# Designing a minibinder against a DUF2190 protein

The target was a DUF2190 domain-containing protein from Rhodobacterales, possibly a single domain of the full protein. Its site combined strands and loops, with aromatic and aliphatic side chains, charged groups and exposed backbone.

Target sequence: MNTPMGYVKNFTADTETPKRRIVTFGTSGGHVGLASVGTPILGVTGVRGAAEGDRVDVYMTEMQDVETGAAVAFGDYVTADADGRAIPAAPADGVQLDVLGQAMESAPSGALCPILIRPQQITG

The starting design was a 67-residue minibinder that met this site with two helices.

Starting sequence: SNLSENQQDYLEVLQANLIYTKRLIAEMEEMFRRGEAGEGEEAFRKLYEPVRKDREWYKQQIEALLQ

Folding the sequences together gives this model.
């Protein structure tokens, strides 16, 4: 399978956004902040993060390495923890949860895991 | 009606992923049509139906935002 160039867009970081972390909307268009539990998900930062107020590239499609906040298994949908790290998505019955995409490998907590990025919402 | 600035950013996410899920589906279908090749086929078969479902989800969300 070919790996085509993904869609990446430059944003202003409203807060510090470390590398390989999940981001959400900022206060206005063109701005992002670090994602947290239950926030919408736009994508993930690349190999560089950004300090507050700096510009950051956000990857919105395809496979990207993402720092984990818990162990993930191949095929898991993942969502953000309180620090924008990827954790397995396990919404309670009937509860809607924003997810980043699906894990393409198993990985322990605190590792980089390739995630096939498809921001969307799932229901438990 | 007019989209908020954040909705405009979200629309870009949805539109980009509609394109990439369509391409991914086409690539997986071509791989399946050729058959029997590659150790990765099983993994992609497990992803195929979720990716097709997600493509429809993106289409529906885009339509909802643009109405």

All structures and binding effects here came from calculation, not experiment. Each trial edited the best binder so far, which we will call the parent.

## The fringe of helix 2

We began with p.Phe44Leu, and against the parent the predicted binding advantage went to the parent. Neither side chain at this helix 2 position touched the target steadily. Binder Asn6 even gained a hydrogen bond to the backbone of target Gly29, so the contacts did not explain the decline.

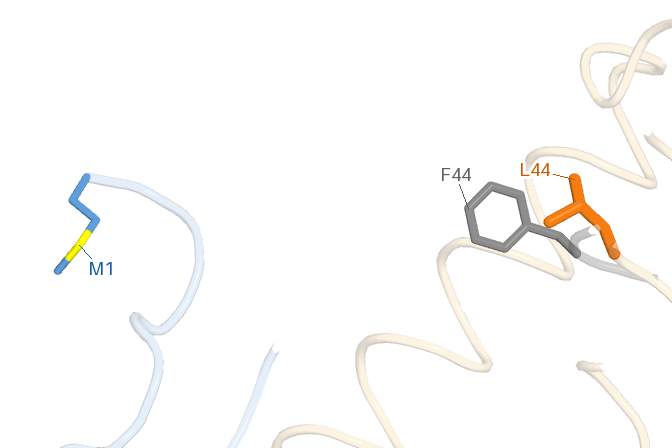
Here is p.Phe44Leu near target Met1, with the old side chain gray, the new one orange and the target blue, as in every close-up. Throughout, dashed lines are the polar contacts of just the one model drawn; a bond that most other predictions lack is treated as absent in the text.

## Helix 1 and the glycine-rich loop

Our calculations indicated that p.Asn6Asp disfavored complex formation. Both side chains rested against target Phe25, but aspartate lost the hydrogen bond to the backbone of target Gly26. An amide can donate a hydrogen bond and a carboxylate cannot, which may have been the difference.

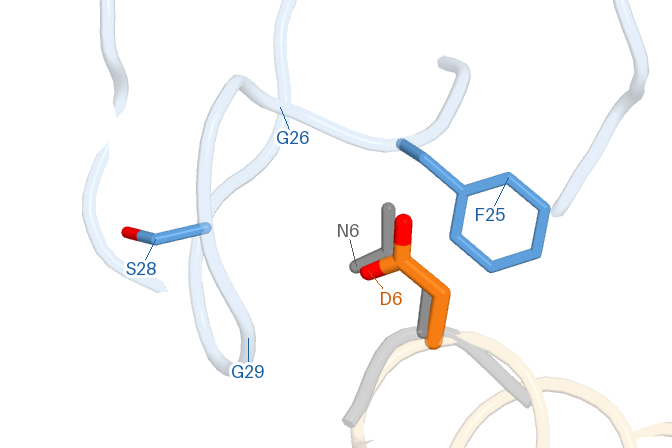
This is p.Asn6Asp beside target Phe25, Gly26, Ser28 and Gly29.

For p.Asp9Leu, the predicted effect on binding was negligible. Aspartate had touched target Phe11, formed a salt bridge with Lys9 and hydrogen-bonded to the Gly30 backbone. Leucine instead nestled among target Phe11, Phe25 and Leu42, so nonpolar contact apparently compensated for the lost polar bonds.

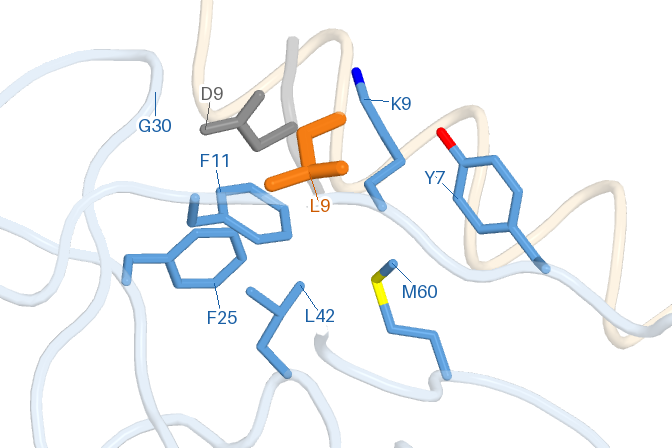
Here p.Asp9Leu appears with target Lys9, Phe11, Phe25 and Leu42.

## Around target Met60 and Arg118

With p.Asn17Gln, p.Leu24Glu and p.Asp54Met together, the binder was expected to bind much as before. In helix 1, Gln17 kept the hydrogen bond to the target's Met60 backbone and added packing there, while Glu24 exchanged a faint contact with target Leu116 for a salt bridge with Arg118. In helix 2, Met54 still touched target Arg118 and Gln120 but lost aspartate's polar bonds to them. Binder Asp9 also lost its salt bridge, and gains and losses may have cancelled.

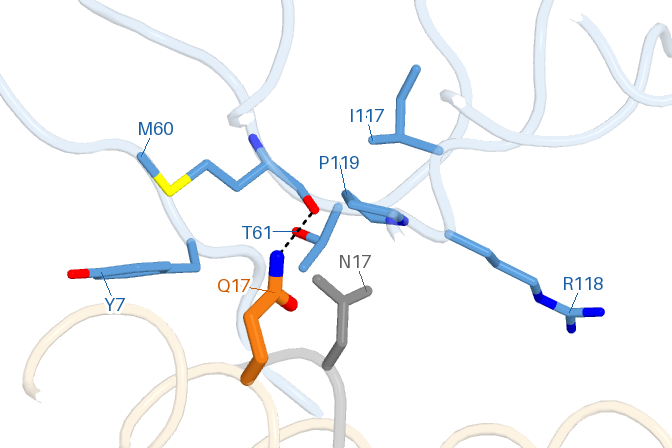
This view shows p.Asn17Gln near target Met60, Thr61 and Pro119.

## The loop again, and the Lys9 strand

Next came p.Asn6Leu, p.Asp9Glu and p.Lys53Arg, and the modelled advantage lay with the parent. Leu6 left target Phe25 and Gly26 for Ser28, and Glu9 kept the bond to target Gly30 but lost Lys9 and Phe11. In helix 2, Arg53 reached target Tyr77 with a hydrogen bond that lysine had lacked. Losses along helix 1 perhaps outweighed this, though no edit could be blamed individually.

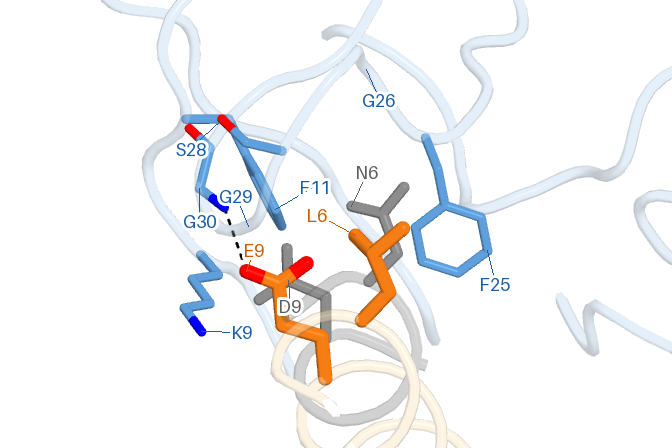
Here are p.Asn6Leu and p.Asp9Glu with target Lys9, Phe11, Phe25 and the Gly26 loop.

Our calculations found p.Asp9Gln roughly neutral toward complex formation. Glutamine hydrogen-bonded to target Tyr7 and Lys9 and lay against Phe11 and Phe25, while the salt bridges from binder positions 9 and 12 both disappeared. Position 9 seemed not to need a charge.

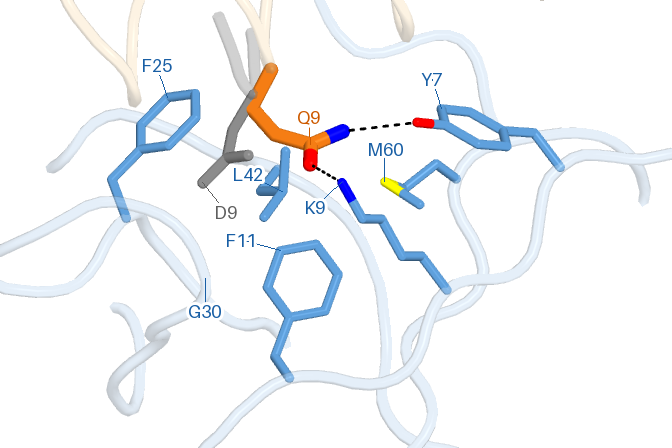
This is p.Asp9Gln among target Tyr7, Lys9, Phe11 and Phe25.

## The Arg118 to Gln121 stretch

The predicted effect of p.Asp54Ser was favorable, and this variant became the parent. Serine gave up the salt bridge with target Arg118 but hydrogen-bonded to both Arg118 and Gln120. A small hydroxyl may have satisfied these partners at a lower cost in shed water than a carboxylate, and methionine had offered no such bonds.

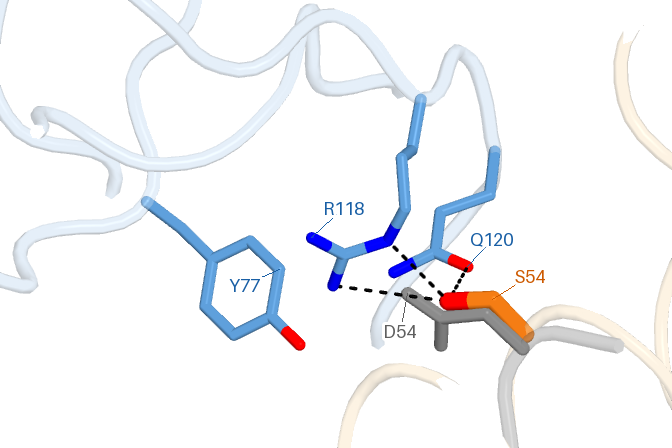
Here p.Asp54Ser sits beside target Arg118 and Gln120.

Carrying p.Glu5Tyr, p.Tyr20Arg and p.Trp57Ser, the binder was predicted to bind far less readily. In the parent, Glu5 had hydrogen-bonded to the target's Gly29 backbone, Tyr20 had covered target Thr61, Glu62 and Leu116, and Trp57 had lain across target Gln120 and Gln121. The variant could not be placed reliably, so its contacts were unknown. Removing broad aromatic surfaces was one possible cause.

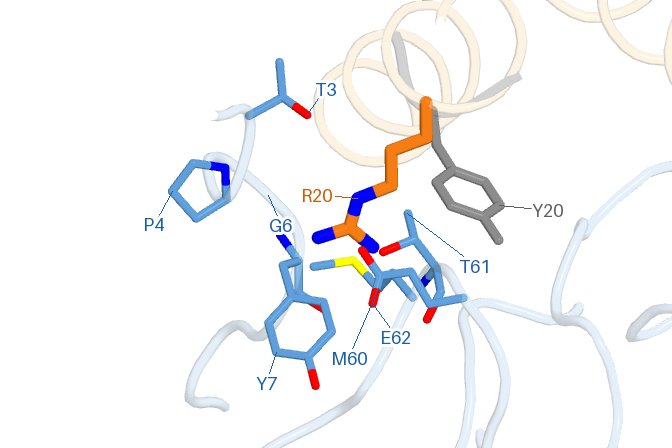
This shows p.Tyr20Arg near target Pro4, Thr61 and Glu62, with the variant laid onto the parent's pose.

Comparing p.Tyr58Trp with the parent gave the parent a large predicted advantage. Tyrosine had hydrogen-bonded to the backbone of target Arg118 and Pro119. Tryptophan still leaned on Arg118 but kept only the Pro119 bond. A hydroxyl can both donate and accept, which the bulkier indole cannot, and this spot probably needed that versatility.

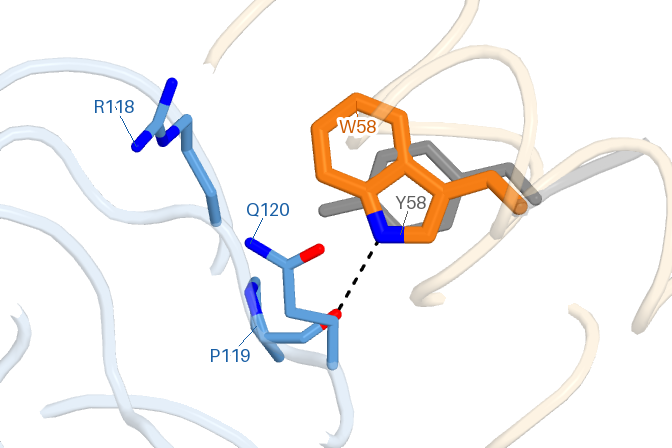
Here is p.Tyr58Trp against target Arg118, Pro119 and Gln120.

## Across both helices

Our calculations indicated that p.Glu5Asp, p.Asp9Val and p.Pro50Asn together favored complex formation, and the new parent carried all three. Asp5 lost the bond to target Gly29 and only grazed the loop. Val9 traded polar bonds for contact with target Phe11, Gly29 and Leu42. In helix 2, Asn50 settled against target Tyr77 and Gln102, which proline had scarcely reached. Closer packing may have helped, but the credit belonged to the set.

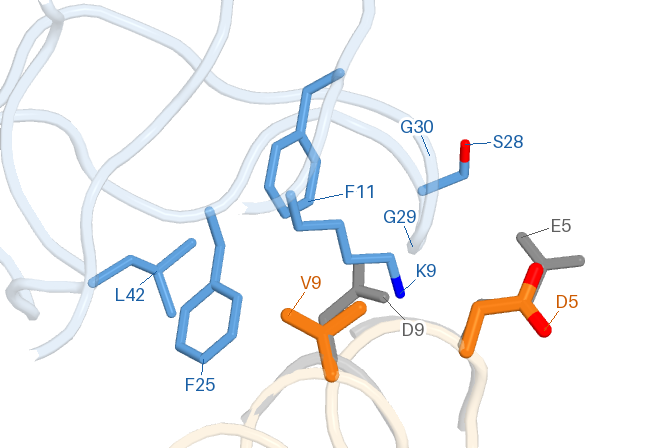
These are p.Glu5Asp and p.Asp9Val with target Lys9, Phe11, Gly29 and Leu42.

On its own, p.Tyr20Arg had essentially no predicted effect, and tyrosine stayed. Arginine kept the contacts with target Pro4 and Thr61 and turned contact with Glu62 into a salt bridge. This pointed toward p.Glu5Tyr, p.Trp57Ser or the combination as the source of the earlier steep decline, although the parent had since changed.

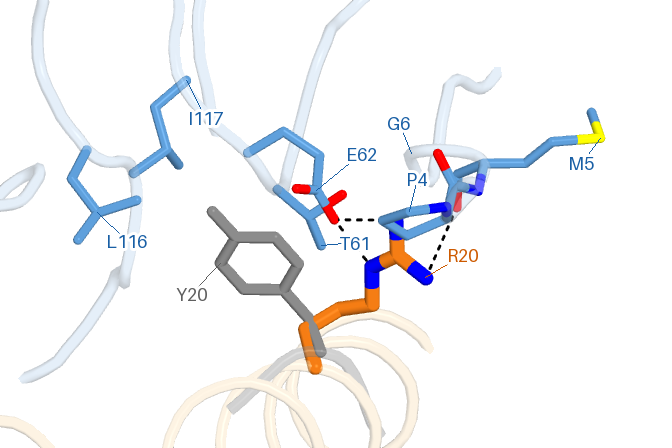
Here p.Tyr20Arg appears with target Pro4, Thr61 and Glu62.

With p.Asp5Met, p.Asn17Leu and p.Val51Ser, the binder was expected to bind much less readily. Met5 made firmer contact with target Gly29, and in helix 2 Ser51 hydrogen-bonded to target Arg118, which valine had simply touched. Leu17 met target Thr61 and Pro119 but lost the Met60 backbone bond, and binder Asn6 lost its bonds to the glycine-rich loop. Those missing backbone bonds were plausible causes, though none was isolated.

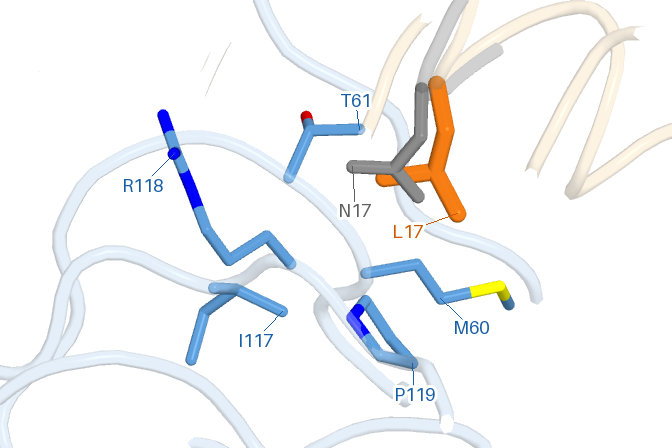
This is p.Asn17Leu among target Met60, Thr61 and Pro119.

For p.Asn6Ser, p.Tyr10Ile and p.Val51Asp, the computed advantage went heavily to the parent. There, Asn6 had bonded to the backbone of target Gly26 and Gly29, both Asn6 and Tyr10 had touched target Phe25, and Val51 had rested on target Arg118. No dependable binding arrangement emerged for the variant, so disruption around Phe25 remained a guess.

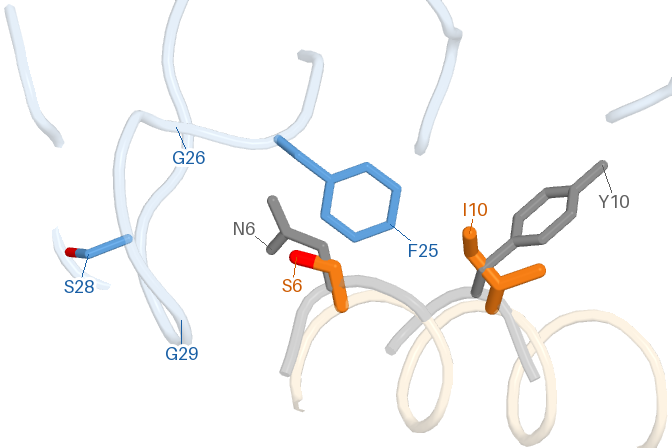
Here are p.Asn6Ser and p.Tyr10Ile near target Phe25 and Gly26.

## The patch at target Tyr77 and Gln102

Our calculations indicated that p.Asn50Leu strongly disfavored complex formation. Leucine only brushed target Tyr77 and Gln102, where asparagine had fitted closely, and binder Thr21 and Ser54 lost packing against target Arg118. A branched, nonpolar side chain seemed poorly suited to this polar patch.

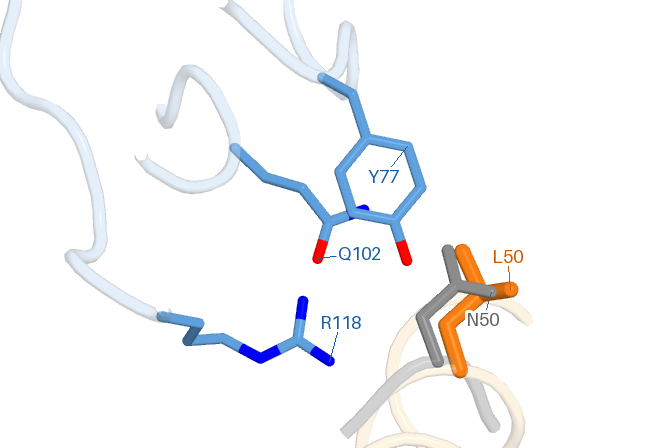
This shows p.Asn50Leu with target Tyr77, Gln102 and Arg118.

The modelled effect of p.Asn50Gln was about nil, so asparagine stayed. Glutamine replaced the packing with a hydrogen bond to target Gln102, while binder Tyr58 lost its bond to the target's Arg118 backbone. Either amide apparently suited this position.

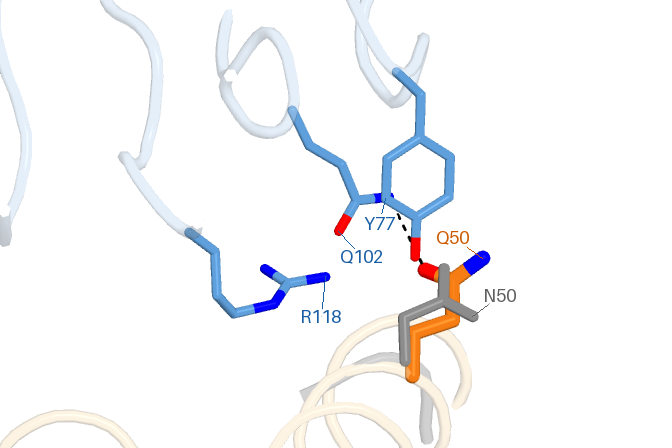
This shows p.Asn50Gln with target Tyr77, Gln102 and Arg118.

## The middle of helix 1

With p.Ala16Val, the binder was predicted to bind more readily, and this variant became the parent. Alanine had touched target Tyr7, and valine kept that contact while reaching Thr61. Binder Glu12 also gained packing against target Lys9. The extra methyl groups probably filled a small gap.

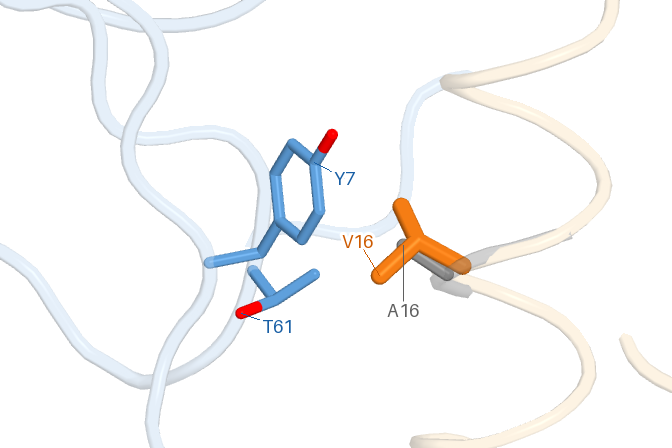
Here p.Ala16Val lies beside target Tyr7 and Thr61.

Setting p.Tyr10Met against the parent gave the predicted advantage to the parent. Both side chains touched target Phe25, so the contacts alone offered no explanation. A rigid ring may have matched phenylalanine better than a flexible chain did.

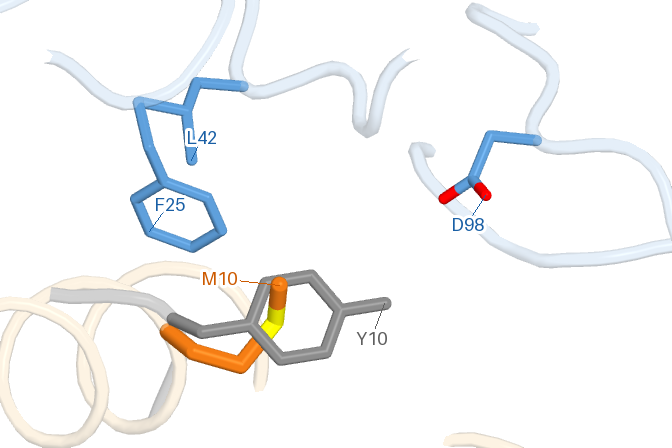
This is p.Tyr10Met near target Phe25, Leu42 and Asp98.

## The whole interface

The best design carried p.Glu5Asp, p.Asp9Val, p.Ala16Val, p.Pro50Asn and p.Asp54Ser. Its predicted binding was far better than that of the start, and its interface was modelled with confidence.

Final sequence: SNLSDNQQVYLEVLQVNLIYTKRLIAEMEEMFRRGEAGEGEEAFRKLYENVRKSREWYKQQIEALLQ

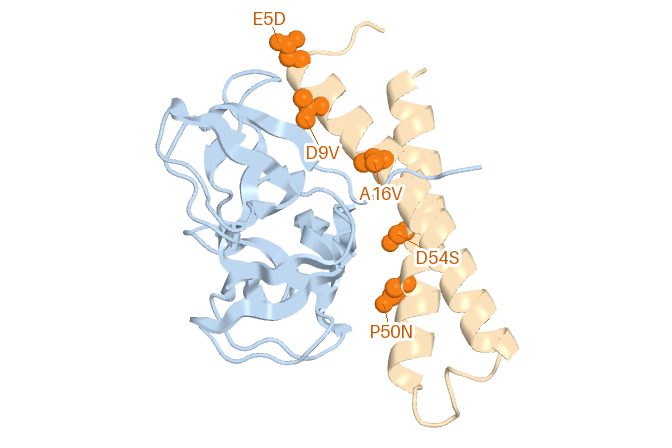
The final complex shows the target in pale blue, the binder in pale orange and the changed side chains as orange spheres.

On binder helix 1, the predictions favored Asn6 for bonding to the glycine-rich loop, tyrosine at 10 against target Phe25, and valine at 16 against target Tyr7 and Thr61. An amide at 17 kept the bond to target Met60. Position 9 tolerated polar or nonpolar side chains, and position 20 accepted tyrosine or arginine. Binder Glu12, at target Lys9, and Val13, at target Met60 and Pro119, were never edited.

On helix 2, the predictions favored an amide at 50, a small hydroxyl at 54 and tyrosine at 58, facing the target's Tyr77, Gln102 and Arg118 to Gln120 surface. Binder Val51 and Trp57 added packing but were never tested alone.

The predictions argued against aspartate at 6, methionine at 10, leucine at 44 or 50, and tryptophan at 58. Overall, they favored preserving hydrogen bonds to the target's backbone and fitting side chains closely, while salt bridges from positions 9 and 54 appeared dispensable.